The binder covered a mixed surface on a putative urease from a Nitrosopumilales archaeon: a proline-rich stretch running from a loop into a strand, and beside it a largely nonpolar patch of helices and loops bordered by arginines.

Target sequence: MILINTFVKGDPDVPPITPKFEYDSSSEKIFLNGVNLIKDRLARNLRINLYETLMLYCAYIVSELRSGKTVASIQENANRILSPDKVMIGVPESIRKIVFDVIIDDRSKEIVTFEEPIPIVNYILIHKSEND

Starting binder, a 93-residue minibinder: MKSEFSLYKLINDEYVEVATGILDIDSPKFLFWPLEIVNVLFGPKGDFDKDELAEMALKNTDDVTIKKEINEDGNTEVYVNFFGNKYKYIFKA

Folding the sequences together gives this model.
Amino acid sequence: MILINTFVKGDPDVPPITPKFEYDSSSEKIFLNGVNLIKDRLARNLRINLYETLMLYCAYIVSELRSGKTVASIQENANRILSPDKVMIGVPESIRKIVFDVIIDDRSKEIVTFEEPIPIVNYILIHKSEND
Amino acid sequence: MKSEFSLYKLINDEYVEVATGILDIDSPKFLFWPLEIVNVLFGPKGDFDKDELAEMALKNTDDVTIKKEINEDGNTEVYVNFFGNKYKYIFKA
């Protein structure tokens, strides 16, 4: 049994938004069907929204933990999951930091933190001249 | 004035809370923010920038509508239709 609660933090000038998103392995079949649809959208060069992004990250965390990977390894590779061109406008700024509270078998707790999992340096440079 | 909000999505004839947040309801950007938030969270098509969302809101198209109301308790409510889905914001006064 794995439960994941998500907490996001965006840029200071982005409205603070707290999606109500959780993963529950008791519903894993429905969750994995959703992940397959997301992968199909990405394969067709469609961009994904914030909820789809969080779903994909939870699937990654669960898969890596079940494969015996460490939390440190998962966090270190977080920025290789999605590039800025794979997500909708507004998504990178909304998730500058994500904290996943992972509860395993209702006793073990791991905290997985993604710091800037979708880097936006080039996005900032492009849009800077439009605002000033 | 920054106000806390709850965002609801209409699912099977029942509004279910799907997000919370804080918005400045006196900002000129408040015209666009309710649509931008719904789009980034749940957007089906992916690539509407803020100018496109603002244009959709102003045109009040069949796919995108926004309506602001004040309820009986004095709280601001914002109703959004977005590509076949219905959402409601409730802001605390």
């Amino acid at each position: 049994m794995i439960l994941i609660n998500t907490f996001v933090k965006g840029d200071p000038d982005v409205p603070p938004i707290t999606p109500k998103f959780e993963y529950d392995s008791s519903s894993e079949k429905i969750f994995l069907n959703g992940v397959n649809l997301i992968k199909d959208r990405l394969a067709r060069n469609l961009r994904i929204n914030l909820y789809e992004t969080l779903m994909l990250y939870c699937a990654y965390i669960v898969s890596e933990l079940r494969s015996g990977k460490t939390v440190a390894s998962i966090q270190e590779n977080a920025n290789r999951i999605l590039s800025p061109d794979k997500v909708m406008i507004g998504v990178p700024e909304s998730i500058r930091k994500i904290v996943f509270d992972v509860i395993i078998d209702d006793r073990s707790k791991e905290i997985v933190t993604f710091e800037e999992p979708i880097p936006i340096v080039n996005y900032i440079l492009i849009h800077k001249s439009e605002n000033d | 004035m920054k106000s806390e909000f709850s965002l609801y999505k209409l699912i099977n004839d029942e509004y279910v809370e799907v997000a919370t947040g804080i918005l400045d309801i006196d900002s000129p950007k408040f015209l666009f923010w309710p649509l931008e938030i719904v789009n980034v969270l749940f957007g089906p098509k992916g690539d509407f920038d803020k100018d496109e969302l603002a244009e959709m809101a102003l045109k009040n198209t069949d796919d995108v509508t926004i309506k602001k109301e004040i309820n009986e308790d004095g709280n601001t409510e914002v109703y959004v239709n977005f590509f076949g889905n219905k959402y409601k914001y409730i802001f605390k006064a």

In the starting model, the binder's second strand paired with the target from Pro16 to Lys20. Its first helix lay against target residues including Leu50, Tyr51, Gly90 and Val91, and the following loop reached the target's Arg41, Arg47 and Asn49.

Every structure and every effect on binding described here came from computation, not experiment. Each variant was compared with the reference, meaning the best design up to that point.

## Variant 1: p.Ala19Ile

The p.Ala19Ile variant was predicted to bind the target far worse than the reference. Ala19, in the binder's second strand, had lightly brushed the target from Ile17 to Lys20. With isoleucine there, the complex could not be modelled reliably. A larger, branched side chain may have lacked room where the strands met.

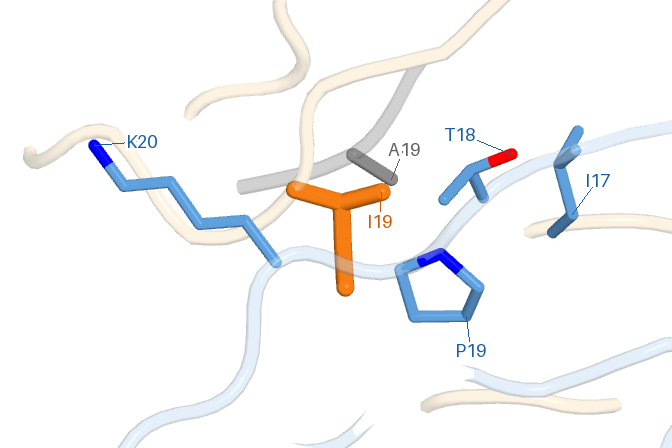
The p.Ala19Ile edit beside target Ile17, Thr18, Pro19 and Lys20, with the old side chain in gray, the new one in orange and target residues in blue. Each close-up shows one of several predicted models, with close polar atoms joined by dashes; the text counts only contacts that most of the models share.

## Variant 2: p.Gly43Leu

Carrying p.Gly43Leu, the binder formed a far weaker predicted interaction than the reference did. Gly43, in the loop after the first helix, had hydrogen-bonded through its backbone to the target's Asn49, whereas the variant found no dependable docking position. Glycine permits tight turns and close approaches, and leucine plausibly hindered one or both.

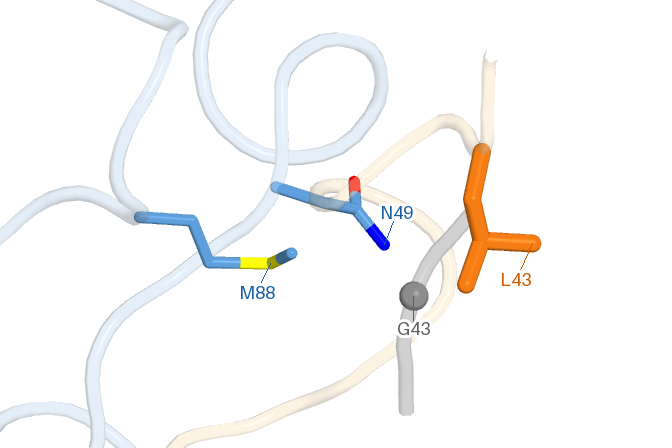
The p.Gly43Leu variant overlaid on the reference pose, near target Asn49 and Met88.

## Variant 3: p.Lys50Asp

Modelled binding under p.Lys50Asp was severely impaired. Lys50, in the binder's second helix, had made no lasting contact with the target, yet the variant's placement became uncertain. The contacts did not explain this, although reversing a charge can disturb a binder's own fold or its longer-range electrostatics.

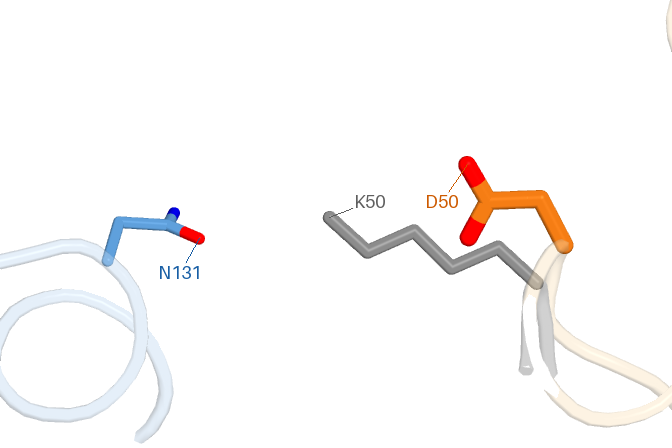
The p.Lys50Asp variant overlaid on the reference pose, with target Asn131.

## Variant 4: p.Asn39His

In silico, the p.Asn39His variant's affinity improved over the reference. Asn39, in the binder's first helix, had only grazed the target's Asn49 and Met88. Histidine settled against Met88, and the binder's Asp47 gained a hydrogen bond to the backbone of target Ile89. The flat ring probably offered methionine a better packing surface than the small amide had. This variant became the reference.

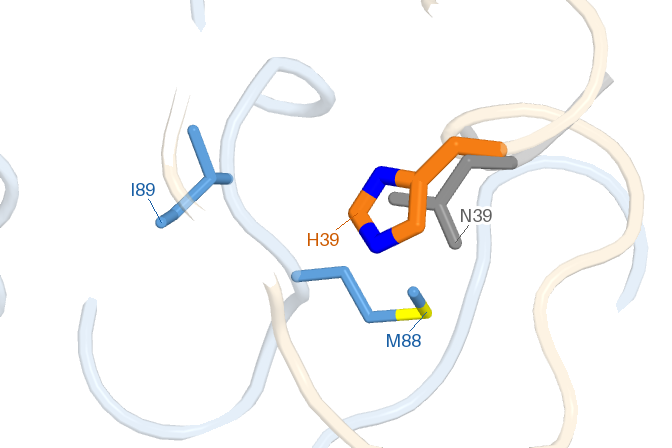
The p.Asn39His edit beside target Met88 and Ile89.

## Variant 5: p.Glu17Tyr

The p.Glu17Tyr variant was dropped, with much poorer predicted binding. Glu17, on the binder's second strand, had rested against the target's Lys20 and formed a salt bridge with it. Tyrosine cannot supply that negative charge, and no trustworthy complex emerged. The charge pair may have helped anchor this end of the paired strands.

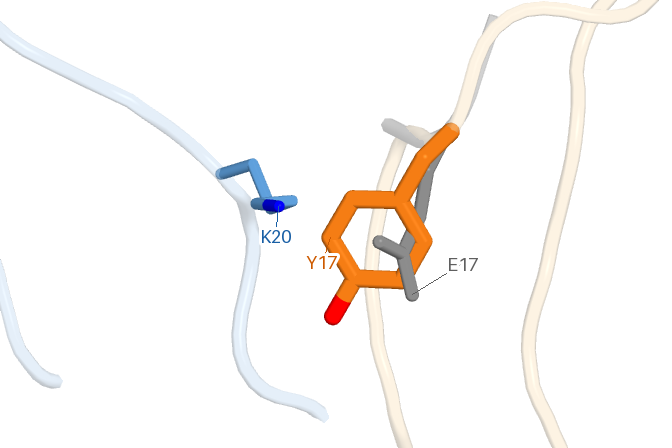
The p.Glu17Tyr variant overlaid on the reference pose, beside target Lys20.

## Variant 6: p.Val40Ile

The p.Val40Ile variant was predicted to bind worse than the reference. Val40, in the binder's first helix, had nestled against the target's Gly90 and Val91 while sharing a backbone hydrogen bond with Leu50. Isoleucine kept that bond and the Gly90 contact but traded Val91 for Leu50. Even one extra carbon apparently spoiled a close fit.

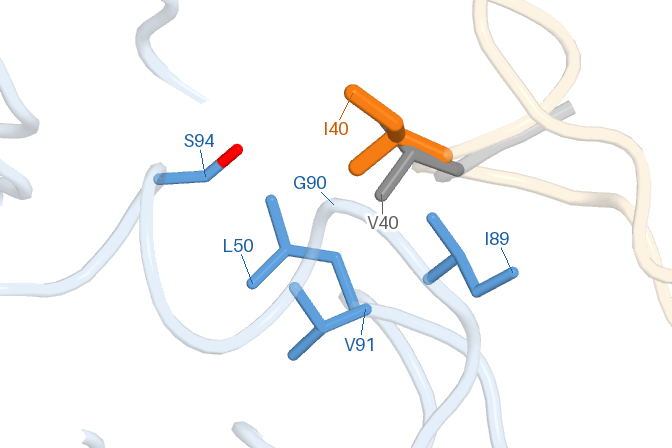
The p.Val40Ile edit among target Leu50, Ile89, Gly90, Val91 and Ser94.

## Variant 7: p.Pro44Asn

With p.Pro44Asn, the binder's computed interaction was stronger than that of the reference. In that reference, the binder's loop residue Pro44 had no persistent target contact, and asparagine only skimmed the target's Arg41 and Met88.

More changed elsewhere. The binder's Gly43 regained its hydrogen bond to target Asn49, while its Val40 and Leu41 picked up packing with target Leu50 and Ile17, respectively. Contacts were lost between binder Val18 and target Tyr51, and between binder Val40 and target Val91. Removing proline's rigid ring may have let the loop settle more favorably. The edit was carried forward alongside His39.

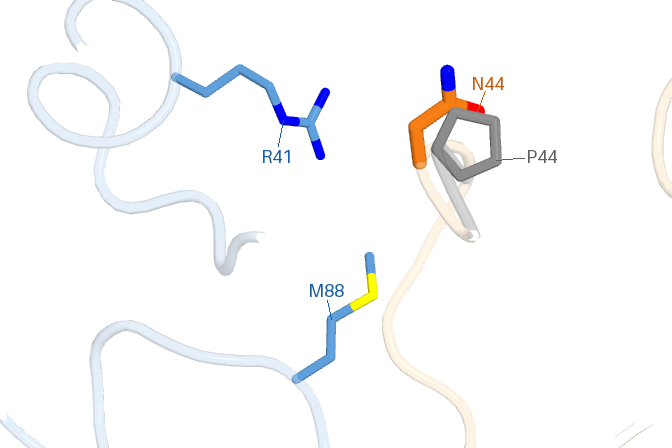
The p.Pro44Asn edit near target Arg41 and Met88.

## Variant 8: p.Ile22Met

Predicted binding under p.Ile22Met was essentially preserved. Both isoleucine and methionine at this binder strand position formed a backbone hydrogen bond with the target's Pro16. A main-chain bond can survive a change of side chain, which likely explains the tolerance. Ile22 stayed.

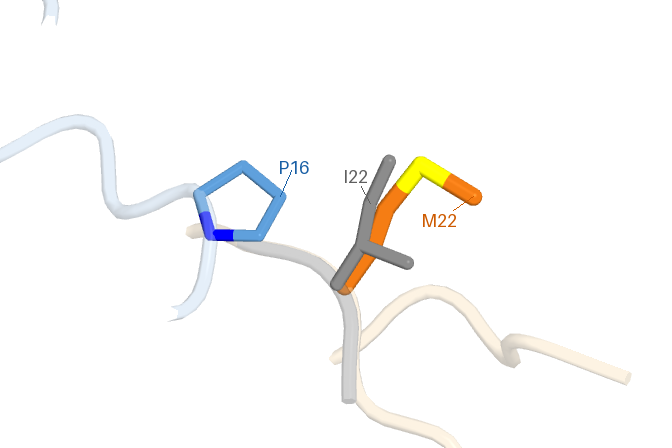
The p.Ile22Met edit beside target Pro16.

## Variant 9: p.Asp49Glu

The p.Asp49Glu variant's calculated affinity was on par with the reference. The binder's loop residue Asp49 had just reached the target's Ile89, and the longer glutamate lay more fully against it. Meanwhile, binder Val40 exchanged target Leu50 for Val91. The added contact brought no clear benefit, so Asp49 remained.

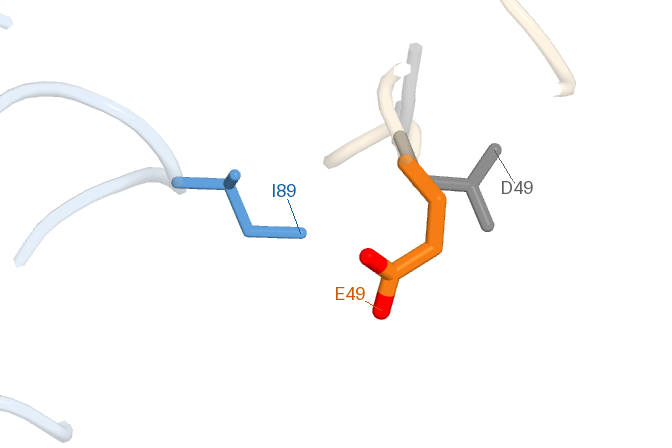
The p.Asp49Glu edit beside target Ile89.

## Variant 10: p.Ala19Val

The p.Ala19Val variant was set aside, as it was predicted to bind far worse. Valine lost the light contacts that the binder's alanine had made with target Ile17 through Lys20, and the binder moved to a different position. Together with the isoleucine result, this suggested little room for a branched side chain here.

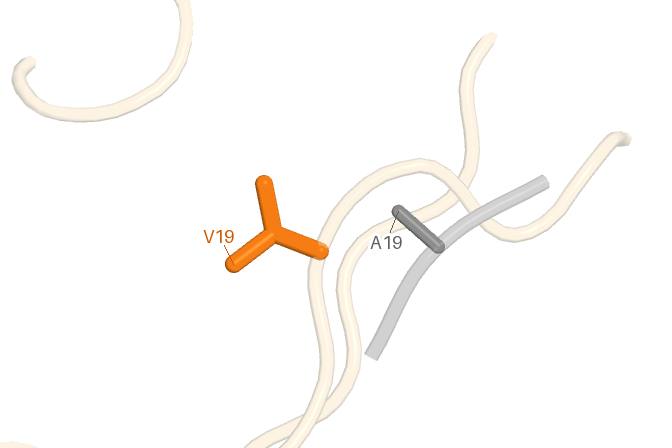
The p.Ala19Val edit, with the reference binder overlaid on the variant's pose and no target residue close enough to draw.

## Variant 11: p.Asp47Arg

The p.Asp47Arg variant bound worse than the reference in the model. The binder's loop residue Asp47 had formed a salt bridge with the target's Arg47, leaned against Met88 and Ile89, and hydrogen-bonded to the Ile89 backbone. Arginine retained only a glancing contact with target Arg47.

Binder Leu41 also lost target Ile17, and binder Val40 switched from target Leu50 to Val91. Replacing an attractive charge pair with like charges was the likely cause of the decline.

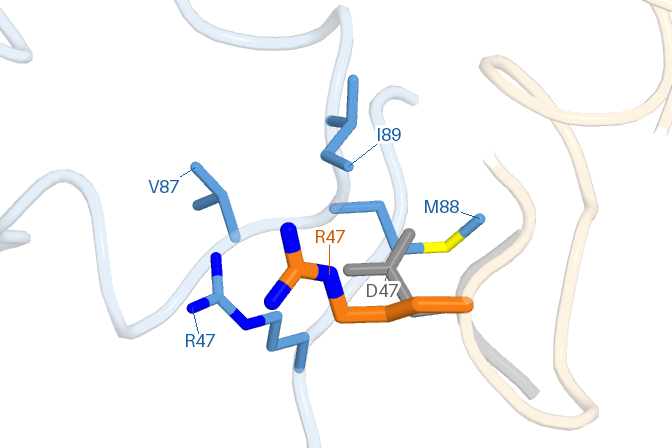
The p.Asp47Arg edit near target Arg47, Val87, Met88 and Ile89.

## Variant 12: p.Val40Ala

Bearing p.Val40Ala, the binder had a much weaker predicted interaction than the reference. Its Val40 had fitted against the target's Leu50 and Gly90, with a backbone hydrogen bond to Leu50. The alanine variant could not be placed with confidence. Alanine probably left this nonpolar site underfilled, so valine appeared to sit between too little bulk and, with isoleucine, too much.

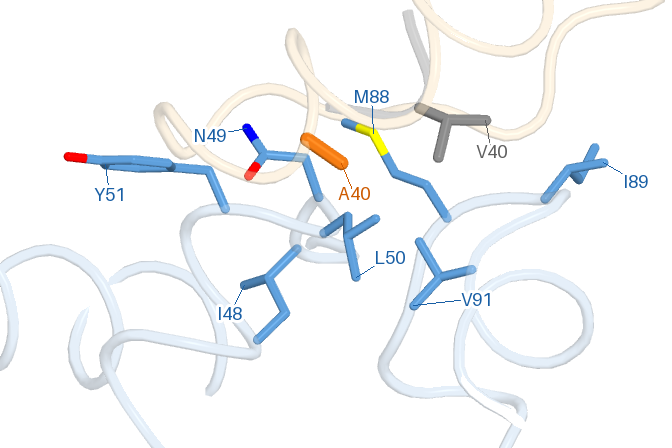
The p.Val40Ala variant overlaid on the reference pose, among target Ile48 to Tyr51, Met88, Ile89 and Val91.

## Variant 13: p.Glu36Trp

Computed binding under p.Glu36Trp was improved. Glu36, in the binder's first helix, had not engaged the target consistently. Tryptophan reached the target's Val14 and Gly90, and binder Val40 regained target Val91. The broad indole ring seemed to cover nonpolar surface that glutamate had left unused. This variant, which also carried His39 and Asn44, became the reference.

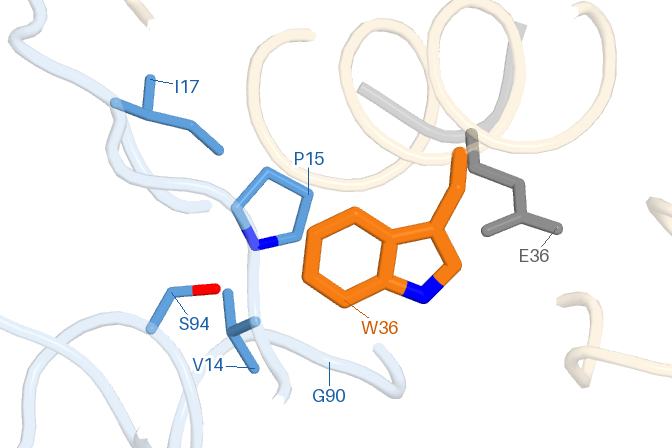
The p.Glu36Trp edit among target Val14, Pro15, Ile17, Gly90 and Ser94.

## Variant 14: p.Trp36Thr

In silico, the p.Trp36Thr variant's affinity declined relative to the reference. The binder's Trp36 had spanned the target's Val14 and Gly90, but threonine, like the original glutamate, held no stable contact. This supported the inference that the position benefited from a large nonpolar surface. Trp36 was retained.

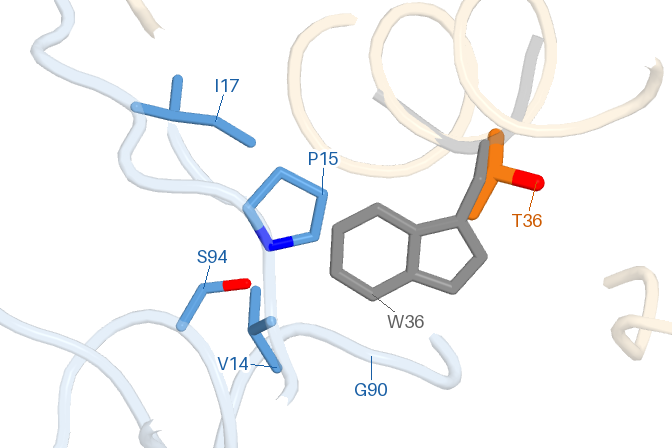
The p.Trp36Thr edit among target Val14, Pro15, Ile17, Gly90 and Ser94.

## Variant 15: p.Gly21Ser

The p.Gly21Ser variant brought no clear gain or loss in predicted binding. Gly21, in the binder's second strand, had faint contact with the target's Pro16 and Ile17. Serine hydrogen-bonded to the Pro16 backbone, but binder Ile22 lost its own bond to that residue.

The binder's helix contacts shifted too: Trp33 gained target Val14, Trp36 moved from target Val14 to Ile89, and Val40 gained target Ile17. These exchanges apparently cancelled out, and Gly21 was kept.

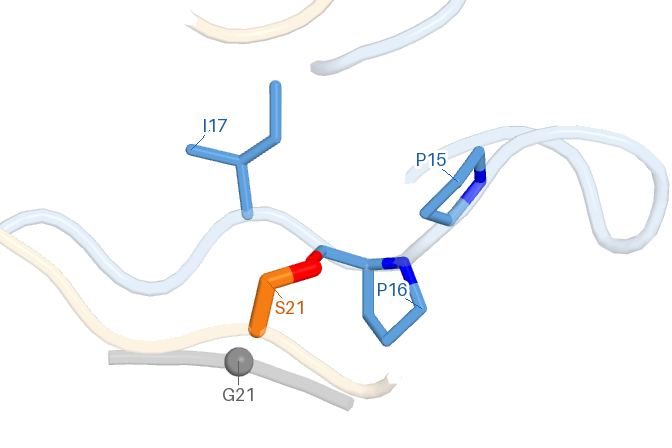
The p.Gly21Ser edit beside target Pro15, Pro16 and Ile17.

## Variant 16: p.Phe48Lys

The p.Phe48Lys variant was expected to bind worse than the reference. At this binder loop position, both phenylalanine and lysine made only marginal contact with the target's Ile89, so the contacts offered no explanation. The aromatic ring may have supported the loop holding the binder's Asp47.

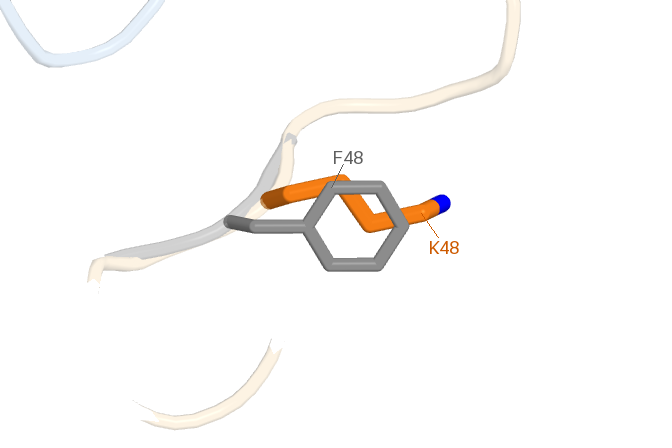
The p.Phe48Lys edit, with no target residue close enough to draw.

## Variant 17: p.Leu41Arg

Carrying p.Leu41Arg, the binder formed a far weaker modelled interaction than the reference did. Leu41, in its first helix, had pressed against the target's Pro19 and Leu50 and shared a backbone hydrogen bond with Tyr51. Arginine kept the Pro19 and Tyr51 contacts and added a backbone hydrogen bond to target Asn49, but lost Leu50.

Binder Val40 also lost its packing with target Leu50, and binder Asp47 lost target Met88. A charged group in this nonpolar site probably cost more than the new bond repaid.

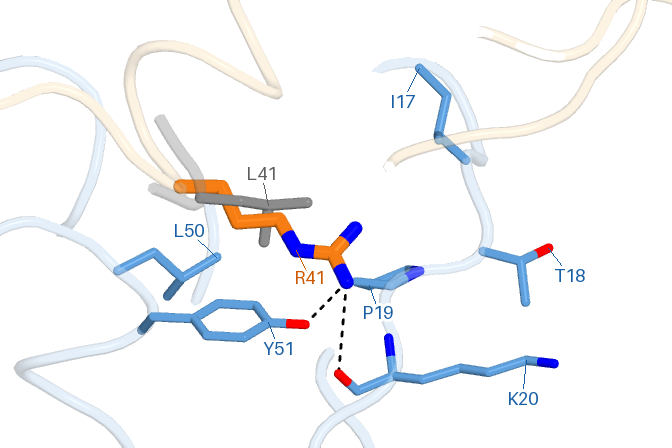
The p.Leu41Arg edit among target Ile17 to Lys20, Leu50 and Tyr51.

## Variant 18: p.Thr20His

Predicted binding under p.Thr20His stayed about the same. Histidine preserved the backbone hydrogen bond between this binder strand position and the target's Thr18, and added side-chain contact with the same residue. The main-chain pairing seemed to matter more than the extra packing, and Thr20 stayed.

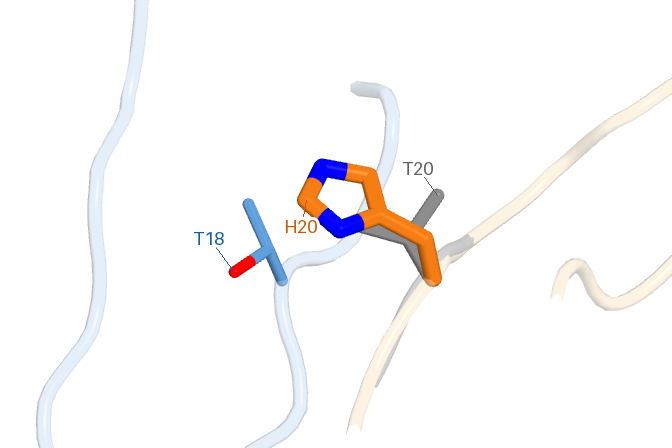
The p.Thr20His edit beside target Thr18.

## The resulting design

The best design overall was p.Glu36Trp+p.Asn39His+p.Pro44Asn. It was predicted to bind far better than the starting binder, and its interface was modelled with confidence.

Final binder sequence: MKSEFSLYKLINDEYVEVATGILDIDSPKFLFWPLWIVHVLFGNKGDFDKDELAEMALKNTDDVTIKKEINEDGNTEVYVNFFGNKYKYIFKA

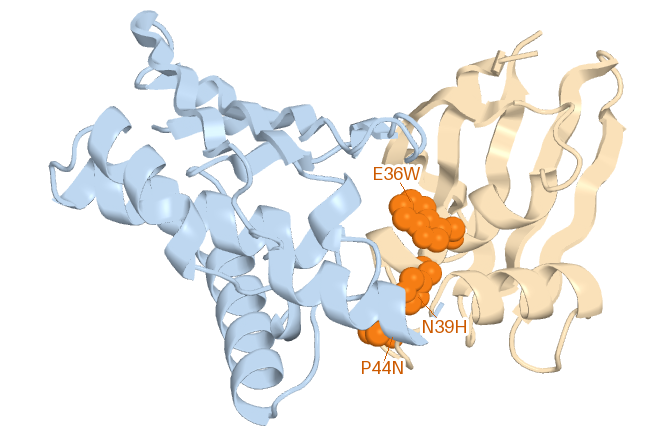
The whole final complex, with the target in pale blue, the binder in pale orange and side chains that differ from the start as orange spheres.

## What the predictions favored

Along the target's strand, the predictions favored backbone pairing of binder Val18, Thr20 and Ile22 with target Lys20, Thr18 and Pro16. Binder positions 20, 21 and 22 each tolerated the substitution tried, but position 19 preferred small alanine to branched residues. Acidic side chains were favored opposite the target's positive charges, with binder Glu17 facing Lys20 and binder Asp47 facing Arg47.

On the binder's first helix, the models preferred well-fitted nonpolar residues: valine at 40 against target Leu50, Gly90 and Val91, leucine at 41 against target Pro19 and Leu50, and a large aromatic at 36 over target Val14 and Gly90. Binder Leu23 and Trp33 also covered target Pro15, and binder Ile37 met target Ile17, though none of the three was varied. Histidine was favored at binder position 39, although its packing with target Met88 was not evident in the final model. The following loop fared best with Gly43 and Asn44, possibly for their flexibility.

The predictions argued against adding bulk at binder positions 19 and 43, resizing Val40, shrinking Trp36, removing either acidic anchor, or placing a charge at 41. They also favored keeping the binder's Phe48 and Lys50, even though these residues had little or no direct contact with the target.